The target is 6-carboxy-5,6,7,8-tetrahydropterin synthase, a bacterial enzyme. Its site is a patch of strands, loops and helices that mixes histidines with charged and hydrophobic side chains, and the binder is a helical miniprotein of 91 residues.

Target sequence: MEEIELSKTFGFEAAHFLPNVPEGHKCKRMHGHSFRFAVYLKGEIDPHTGWIMDFGELKSIVKPILDEHLDHYVLNDVPGLENPTSENIAVWLWNQLKPKLPLLDKITLYETCTSSCVYRGPKK

Starting binder: GRRLRRLARRTVEAIREAAESGDREAVRNAKDLLRIMRRSPDFFVALAEELYENGPPEAVRFARRFFRRMIESFADEEDRETAAELYRRLR

Predicted complex (target, then binder):
């Protein structure tokens, strides 16, 4: 039995501010940001197709969530993202995606080229 | 839609703060917001309409420095033509 991890990277542009950071912090003011994140699936190879999931199908599940809720919006206006830190965005994405992607194993949200946060879902 | 108009209003507020204060962080935030959004013709339309209707002169001048570059970056000719029309009306 072989388990494989797949990933696909997605992105969106949005505005946000972090309301609870210390006074004077640069992120307290609204600013624009190019967000990047990776969706990881983990599962067994399907003996018919030879894959875990079609990447086109994965895209068709993820992209509407971005287009309808995140891309080119003010994240602070999205229910559940009133404090839109990278951590909270990752949790929000998980909650939107996990019901549609049972194989979802983790989400990595990139803050910079060298900084990221990883969310693996709630503990059992 | 409605969320784009909200983004446009908040963007004009950020531009106004930058223009009035001259604060380096406020200016950087407004520029970053404009640059990240520049690949969205729908956002450009919403922003231009908000500036046309309610924009103070300093906010209009600040935004116009970016609008030519945003128009040139649109891939679709119809989007470029629409944006150029709106840009000319923002005098």
């Amino acid at each position: 039995m072989e388990e494989i991890e797949l990933s696909k990277t997605f992105g969106f542009e949005a505005a946000h501010f972090l309301p609870n950071v210390p006074e004077g912090h640069k992120c307290k003011r609204m600013h624009g940001h190019s967000f990047r994140f990776a969706v990881y699936l983990k599962g067994e190879i399907d003996p018919h197709t030879g894959w875990i999931m079609d990447f086109g199908e994965l895209k068709s599940i993820v992209k509407p969530i971005l287009d309808e809720h995140l891309d080119h919006y003010v994240l602070n206006d999205v229910p559940g993202l009133e404090n839109p830190t990278s951590e909270n965005i990752a949790v929000w994405l998980w909650n939107q995606l996990k019901p549609k992607l049972p194989l979802l194993d983790k989400i990595t949200l990139y803050e910079t080229c060298t900084s990221s946060c990883v969310y693996r879902g709630p503990k059992k | 839609g409605r969320r784009l108009r909200r983004l446009a209003r908040r963007t004009v507020e950020a531009i106004r703060e930058a223009a009035e204060s001259g604060d380096r962080e406020a200016v950087r935030n407004a520029k970053d917001l404009l640059r990240i959004m520049r690949r969205s013709p729908d956002f450009f339309v919403a922003l231009a309409e908000e500036l046309y209707e309610n924009g103070p002169p300093e906010a209009v001048r600040f935004a116009r420095r970016f609008f030519r570059r945003m128009i040139e970056s649109f891939a679709d000719e119809e989007d470029r033509e629409t944006a150029a029309e709106l840009y000319r009306r923002l005098r």

On the target, strands supply Glu13, Ala14, Ala15, His31, Gly32 and His33. Loops add Phe17, Arg29, Met30, Asp71, His72, Tyr73 and Val74, and helices contribute Lys26, Asp67 and Asp77. All structures and outcomes here are computed, and only experiments could confirm them. Each design is made from the best so far, called the reference, and compared with it.

Problem: Binder Met37, in the second helix, rests against target Ala14 and His72. What happens with serine in place of Met37?

Solution: The design ranks about the same, and the reference stays. Serine makes no lasting target contact. Binder Arg10 loses target Val74 and Asp77, but new contacts, including binder Ile36 with target Ala14, may compensate.

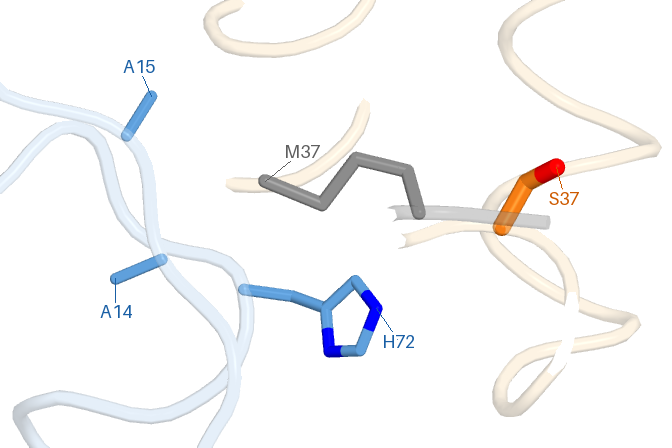
Serine in place of Met37 near target Ala14 and His72, with the old side chain gray, the new one orange and target residues blue. Dashes in these pictures mark polar contacts in a single prediction; the description keeps to bonds found in a majority of the models.

Problem: Binder Arg6, in the first helix, and Asp23, in a loop, form salt bridges with target Asp77 and Arg29, respectively. What follows from lysine in place of Arg6 and isoleucine in place of Asp23?

Solution: A large predicted loss follows, with no reliable bound arrangement. Isoleucine cannot form a salt bridge and lysine has less reach than arginine, so either change could be responsible.

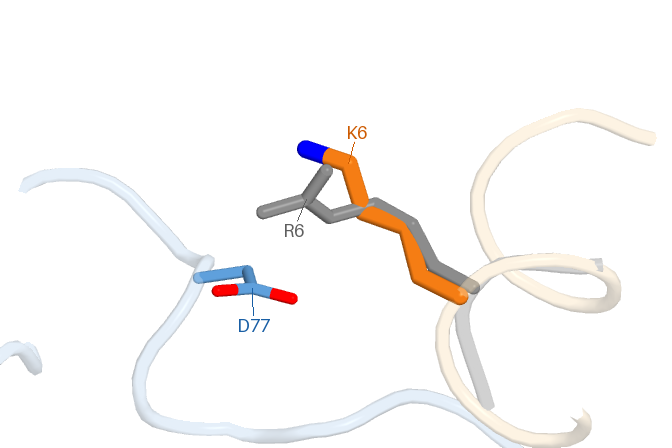
Lysine in place of Arg6, beside target Asp77.

Problem: In the binder's second helix, Asn29 grazes target Arg29, Met30 and His31, while Ile36 lies against target Glu13, Gly32 and His33. How do glutamate in place of Asn29 and alanine in place of Ile36 fare?

Solution: The design ranks worse, and its placement is uncertain. Lost packing or the longer, charged glutamate could explain this, but the pair cannot separate them.

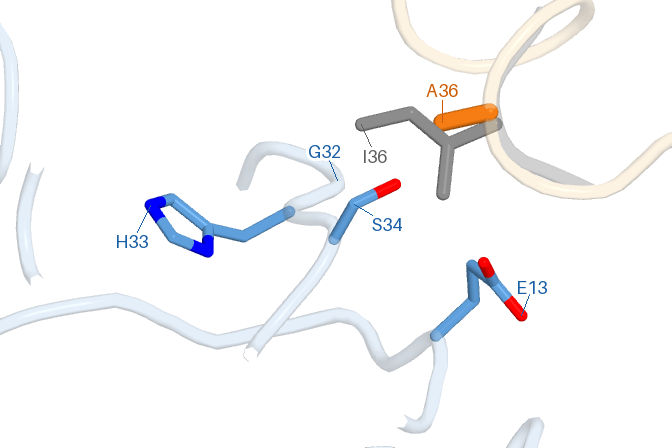
Alanine in place of Ile36, overlaid on the reference pose, near target Glu13, Gly32 and His33.

Problem: Binder Glu25, in the second helix, touches target Lys26. What does tryptophan in place of Glu25 do?

Solution: Predicted binding is essentially unchanged, and glutamate stays. Tryptophan touches the same lysine, suggesting that this contact depends little on charge.

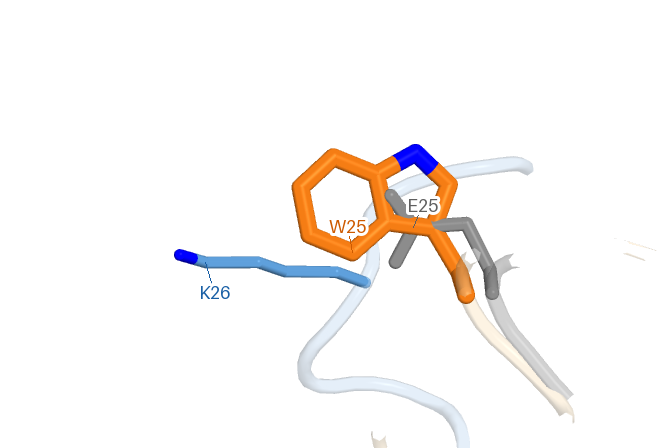
Tryptophan in place of Glu25, beside target Lys26.

Problem: Binder Leu33, in the second helix, lightly brushes target Ala15, Met30, His31 and Gly32. What about alanine in place of Leu33?

Solution: The modelled interaction gets much weaker, and no dependable pose emerges. Leucine may fill space at the interface or support the binder's fold more than its light contacts suggest.

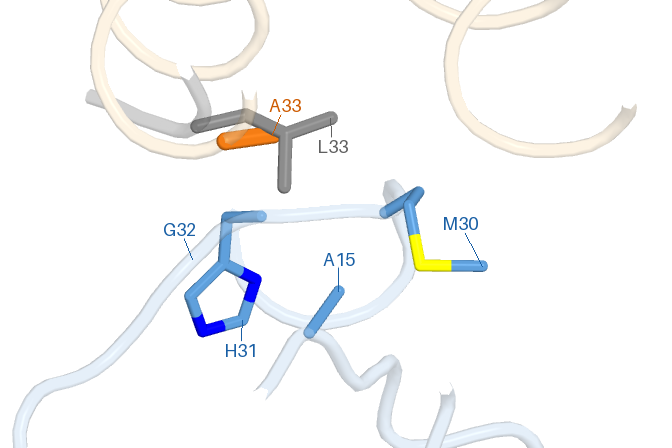
Alanine in place of Leu33, near target Ala15, Met30, His31 and Gly32.

Problem: Binder Asn29 sits just within reach of target Arg29, Met30 and His31. How does leucine in place of Asn29 compare?

Solution: It ranks far worse, with no trustworthy placement. The side chains are similar in size, so losing polarity beside the target's arginine and histidine is a plausible cause.

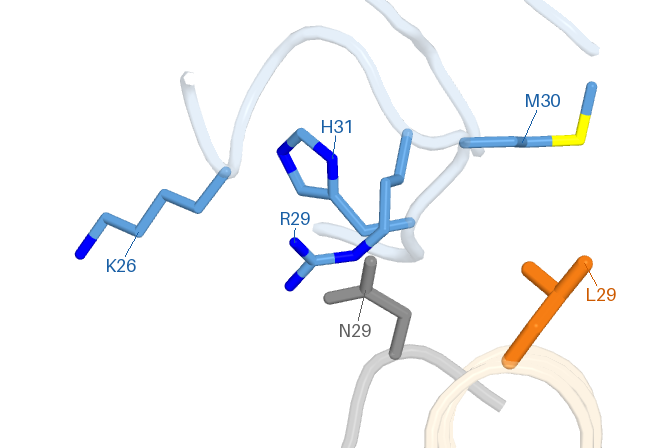
Leucine in place of Asn29, near target Arg29, Met30 and His31.

Problem: Binder Ile36 meets the target's strands at Glu13, Gly32 and His33. What comes of leucine in place of Ile36?

Solution: Predicted binding is much stronger, and this design becomes the reference. Leu36 keeps the contact with target Glu13 and makes a backbone hydrogen bond to target His72, although binder Arg10 loses its salt bridge to target Asp77. Leucine branches farther from the backbone and generally suits helices better, which may let this helix settle more favorably.

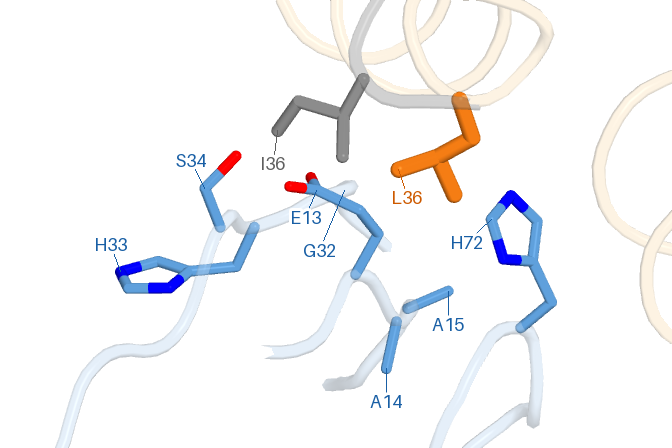
Leucine in place of Ile36, near target Glu13, Ala14, Gly32 and His72.

Problem: Binder Leu36 now touches target Glu13 and hydrogen-bonds to target His72. What happens with alanine in place of Leu36?

Solution: The predicted loss is large. Alanine touches target Gly32 without that hydrogen bond, and binder Phe43 leaves target His72. Binder Met37 picks up target Glu13, Ala14 and His72, but apparently cannot replace leucine's bulk.

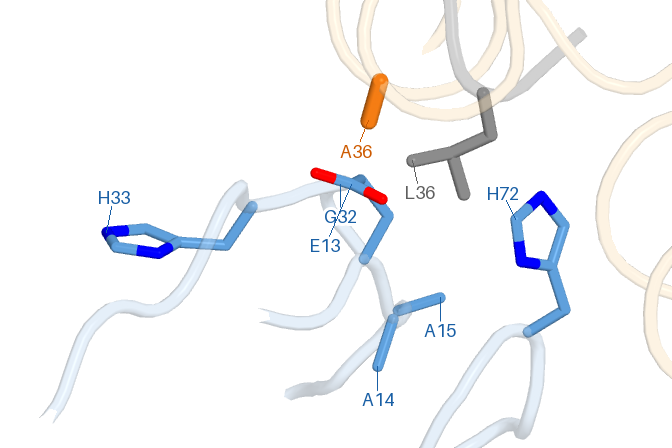
Alanine in place of Leu36, near target Glu13, Gly32 and His72.

Problem: Binder Arg3, in the first helix, hydrogen-bonds to the backbone of target Asp71 and leans on target Tyr73. How does leucine in place of Arg3 fare?

Solution: Predicted binding is far weaker, and the binder's position becomes unclear. Leucine's side chain is shorter and cannot donate that hydrogen bond, a likely reason.

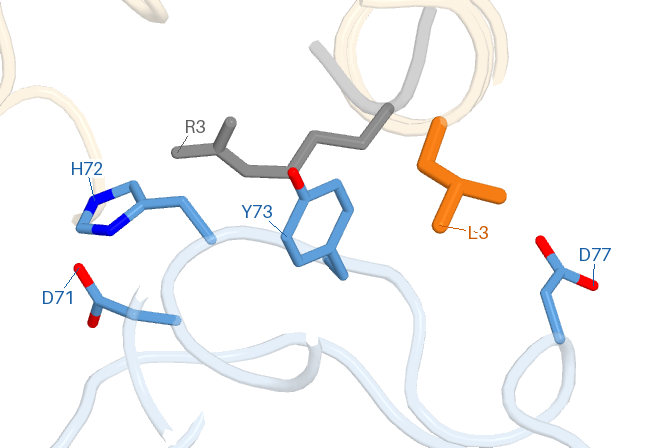
Leucine in place of Arg3, near target Asp71 and Tyr73.

Problem: Binder Arg9, in the first helix, has no persistent target contact, while Asp32, in the second, touches target Gly32. What follows from glutamate in place of both Arg9 and Asp32?

Solution: There is a predicted gain, and both changes enter the reference. Glu9 makes no lasting contact either, Glu32 still touches target Gly32, and binder Leu36 gains target Ala14. Snugger packing may contribute, but neither change can be credited alone.

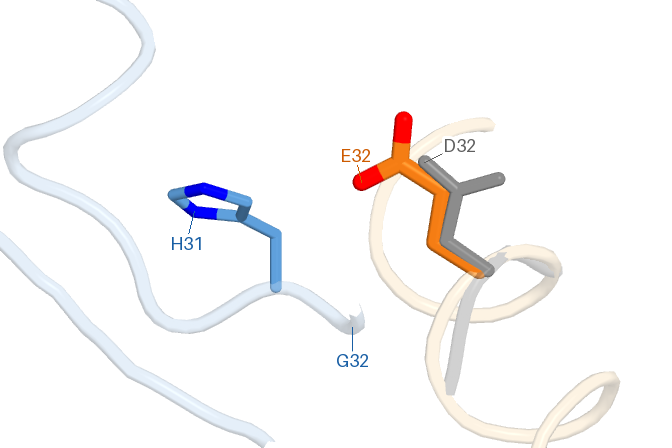
Glutamate in place of Asp32, beside target His31 and Gly32.

Problem: Binder Arg10, in the first helix, rests on target Met30, and binder Glu32 on target Gly32. What do phenylalanine in place of Arg10 and arginine in place of Glu32 do?

Solution: The design ranks far worse. Phe10 touches target Met30 and Val74, and Arg32 adds a hydrogen bond to the backbone of target Gly32, but binder Asp23 loses its salt bridge to target Arg29. That loss or the altered charges may outweigh the added contacts.

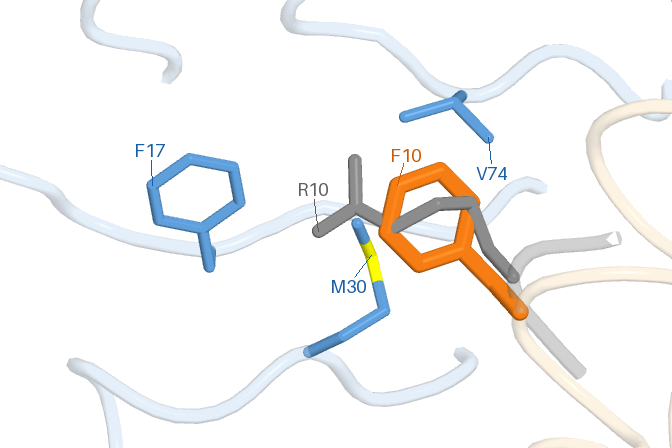
Phenylalanine in place of Arg10, near target Phe17, Met30 and Val74.

Problem: Binder Asn29 now lies against target His31. What about aspartate in place of Asn29?

Solution: The ranking holds about level, so asparagine remains. Aspartate keeps that contact and adds a salt bridge to target Arg29. Being small and polar may matter more here than being charged.

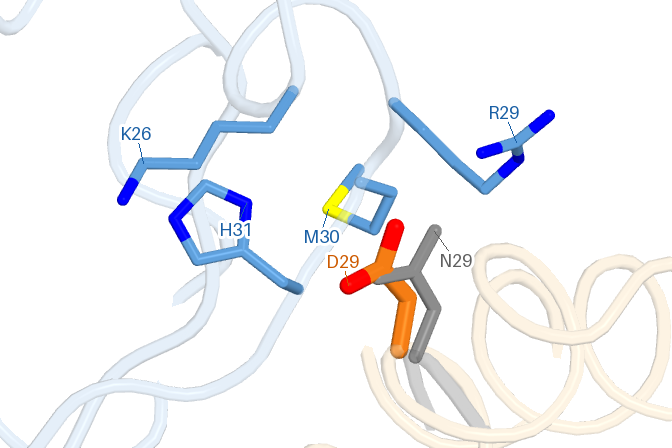
Aspartate in place of Asn29, near target Arg29 and His31.

Problem: Binder Ser40, in a loop, touches and hydrogen-bonds to target His72. How does arginine in place of Ser40 compare?

Solution: The modelled interaction is about as strong, and serine stays. Arginine preserves both contacts and forms a salt bridge with target Asp71, perhaps offset by binder Leu36 losing touch with target Gly32.

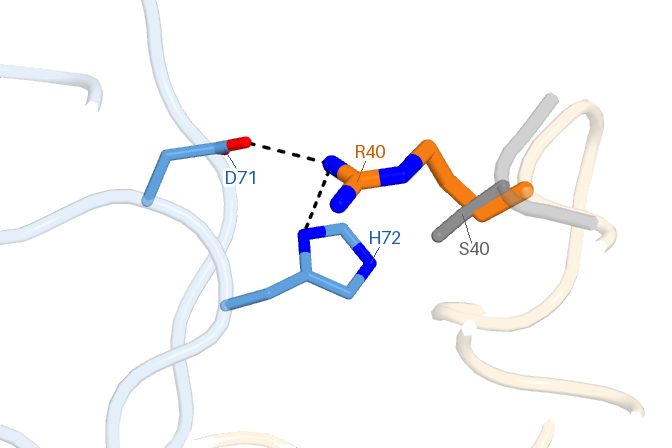
Arginine in place of Ser40, beside target Asp71 and His72.

Problem: Binder Arg10 contacts target Met30 from within the first helix. What comes of proline in place of Arg10?

Solution: Predicted binding is weaker. Proline still touches target Met30, but the salt bridge from binder Asp23 to target Arg29 disappears. Proline tends to distort helices and may shift the loop that follows.

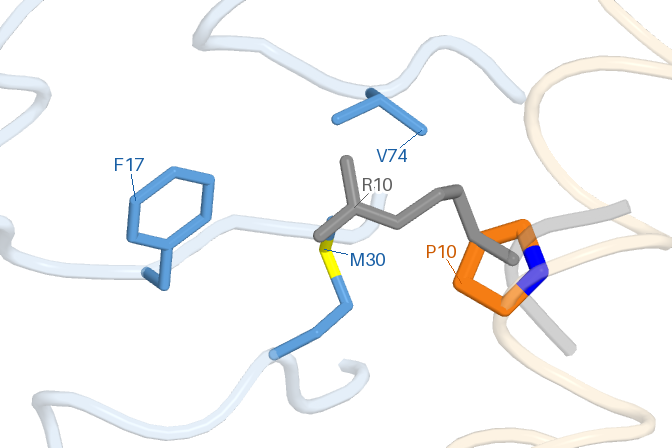
Proline in place of Arg10, near target Phe17, Met30 and Val74.

Problem: Binder Glu32 touches target Gly32, and binder Ser40 hydrogen-bonds to target His72. What happens with glutamine in place of Glu32 and threonine in place of Ser40?

Solution: No clear gain or loss is predicted, and the reference stands. Both residues keep their packing partners, though the hydrogen bond goes. Neither that bond nor the charge at binder position 32 appears essential.

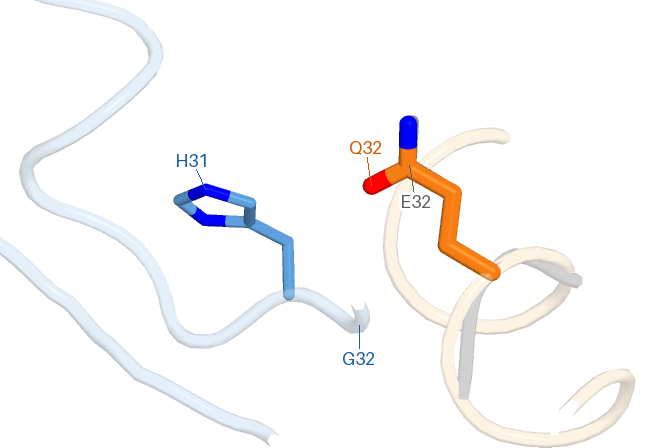
Glutamine in place of Glu32, beside target His31 and Gly32.

Problem: Binder Arg3 engages target Tyr73 and the backbone of target Asp71. What does tryptophan in place of Arg3 do?

Solution: The modelled interaction gets far weaker. Tryptophan lies against target Tyr73 but misses the hydrogen bond. Together with the leucine result, this suggests that hydrophobic contact cannot replace arginine's charged, hydrogen-bonding tip.

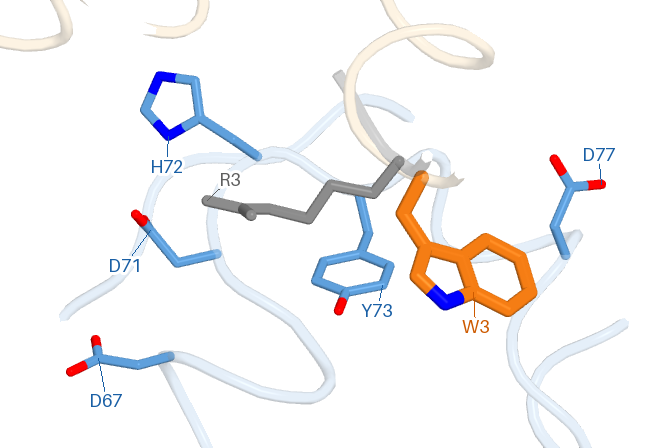
Tryptophan in place of Arg3, near target Asp71, His72 and Tyr73.

Problem: Binder Ser40 offers target His72 both packing and a hydrogen bond. How does alanine in place of Ser40 fare?

Solution: It ranks about even with the reference, which is kept. Alanine retains only the packing, again suggesting that the hydrogen bond adds little.

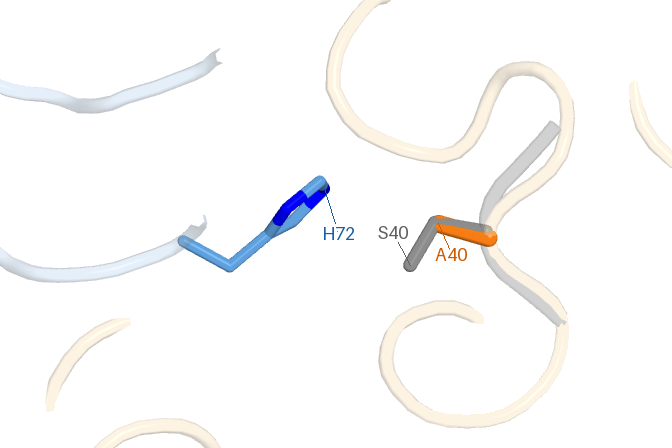
Alanine in place of Ser40, beside target His72.

Problem: Binder Leu4, in the first helix, and Ser40 both touch target His72. What follows from tyrosine in place of Leu4 and phenylalanine in place of Ser40?

Solution: The result is a large predicted loss, without a credible pose. The rigid rings may crowd target His72 where flexible arginine at binder position 40 does not, though either change could be the cause.

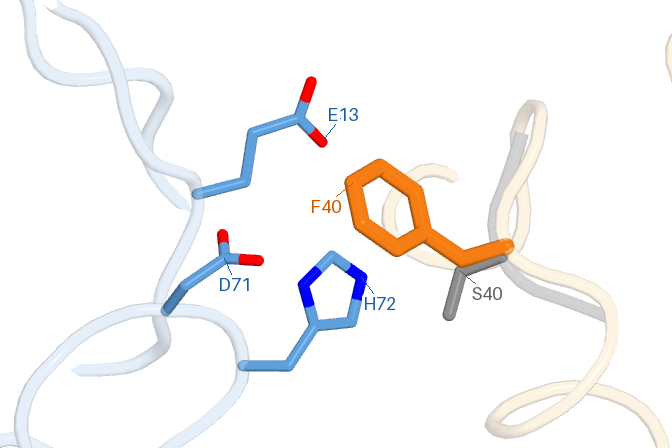
Phenylalanine in place of Ser40, near target Glu13, Asp71 and His72.

The best design overall carries glutamate in place of Arg9, glutamate in place of Asp32 and leucine in place of Ile36. It ranks far better than the start, and its interface is predicted with confidence.

Final binder: GRRLRRLAERTVEAIREAAESGDREAVRNAKELLRLMRRSPDFFVALAEELYENGPPEAVRFARRFFRRMIESFADEEDRETAAELYRRLR

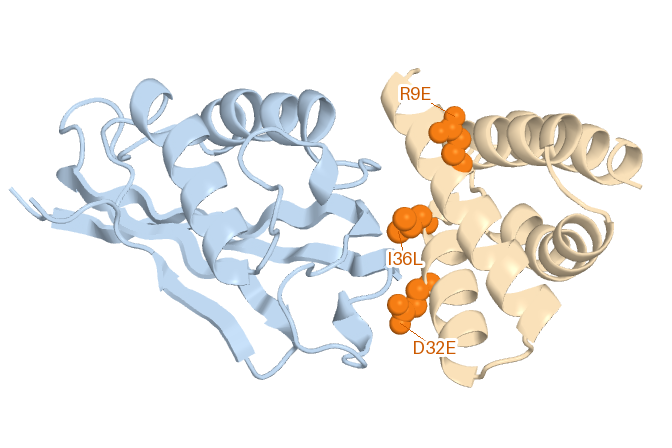
The final complex, with the target pale blue, the binder pale orange and side chains that differ from the start as orange spheres.

Against this target, the predictions favor leucines at binder positions 33 and 36, covering the target's strands around Ala14, Ala15 and Gly32. They favor arginine at position 3, reaching target Asp71 and Tyr73, and a small polar residue at position 29. The best design also surrounds target His72 with binder Leu4, Leu7, Ser40 and Phe43, and rests binder Arg10 on target Met30. Salt bridges join binder Arg6 to target Asp77, and binder Glu17 and Asp23 to target Arg29, though their separate contributions are untested. The glutamates at binder positions 9 and 32 are supported only as a pair.

Binder positions 25, 37 and 40 allow some variety. The predictions disfavor alanine at 33 or 36, leucine or tryptophan at 3, leucine at 29 and proline at 10. They also disfavor aromatic rings at 4 and 40 together, lysine at 6 with isoleucine at 23, and phenylalanine at 10 with arginine at 32. An added contact alone does not ensure a predicted gain, while a subtle change in side-chain shape can bring a large one.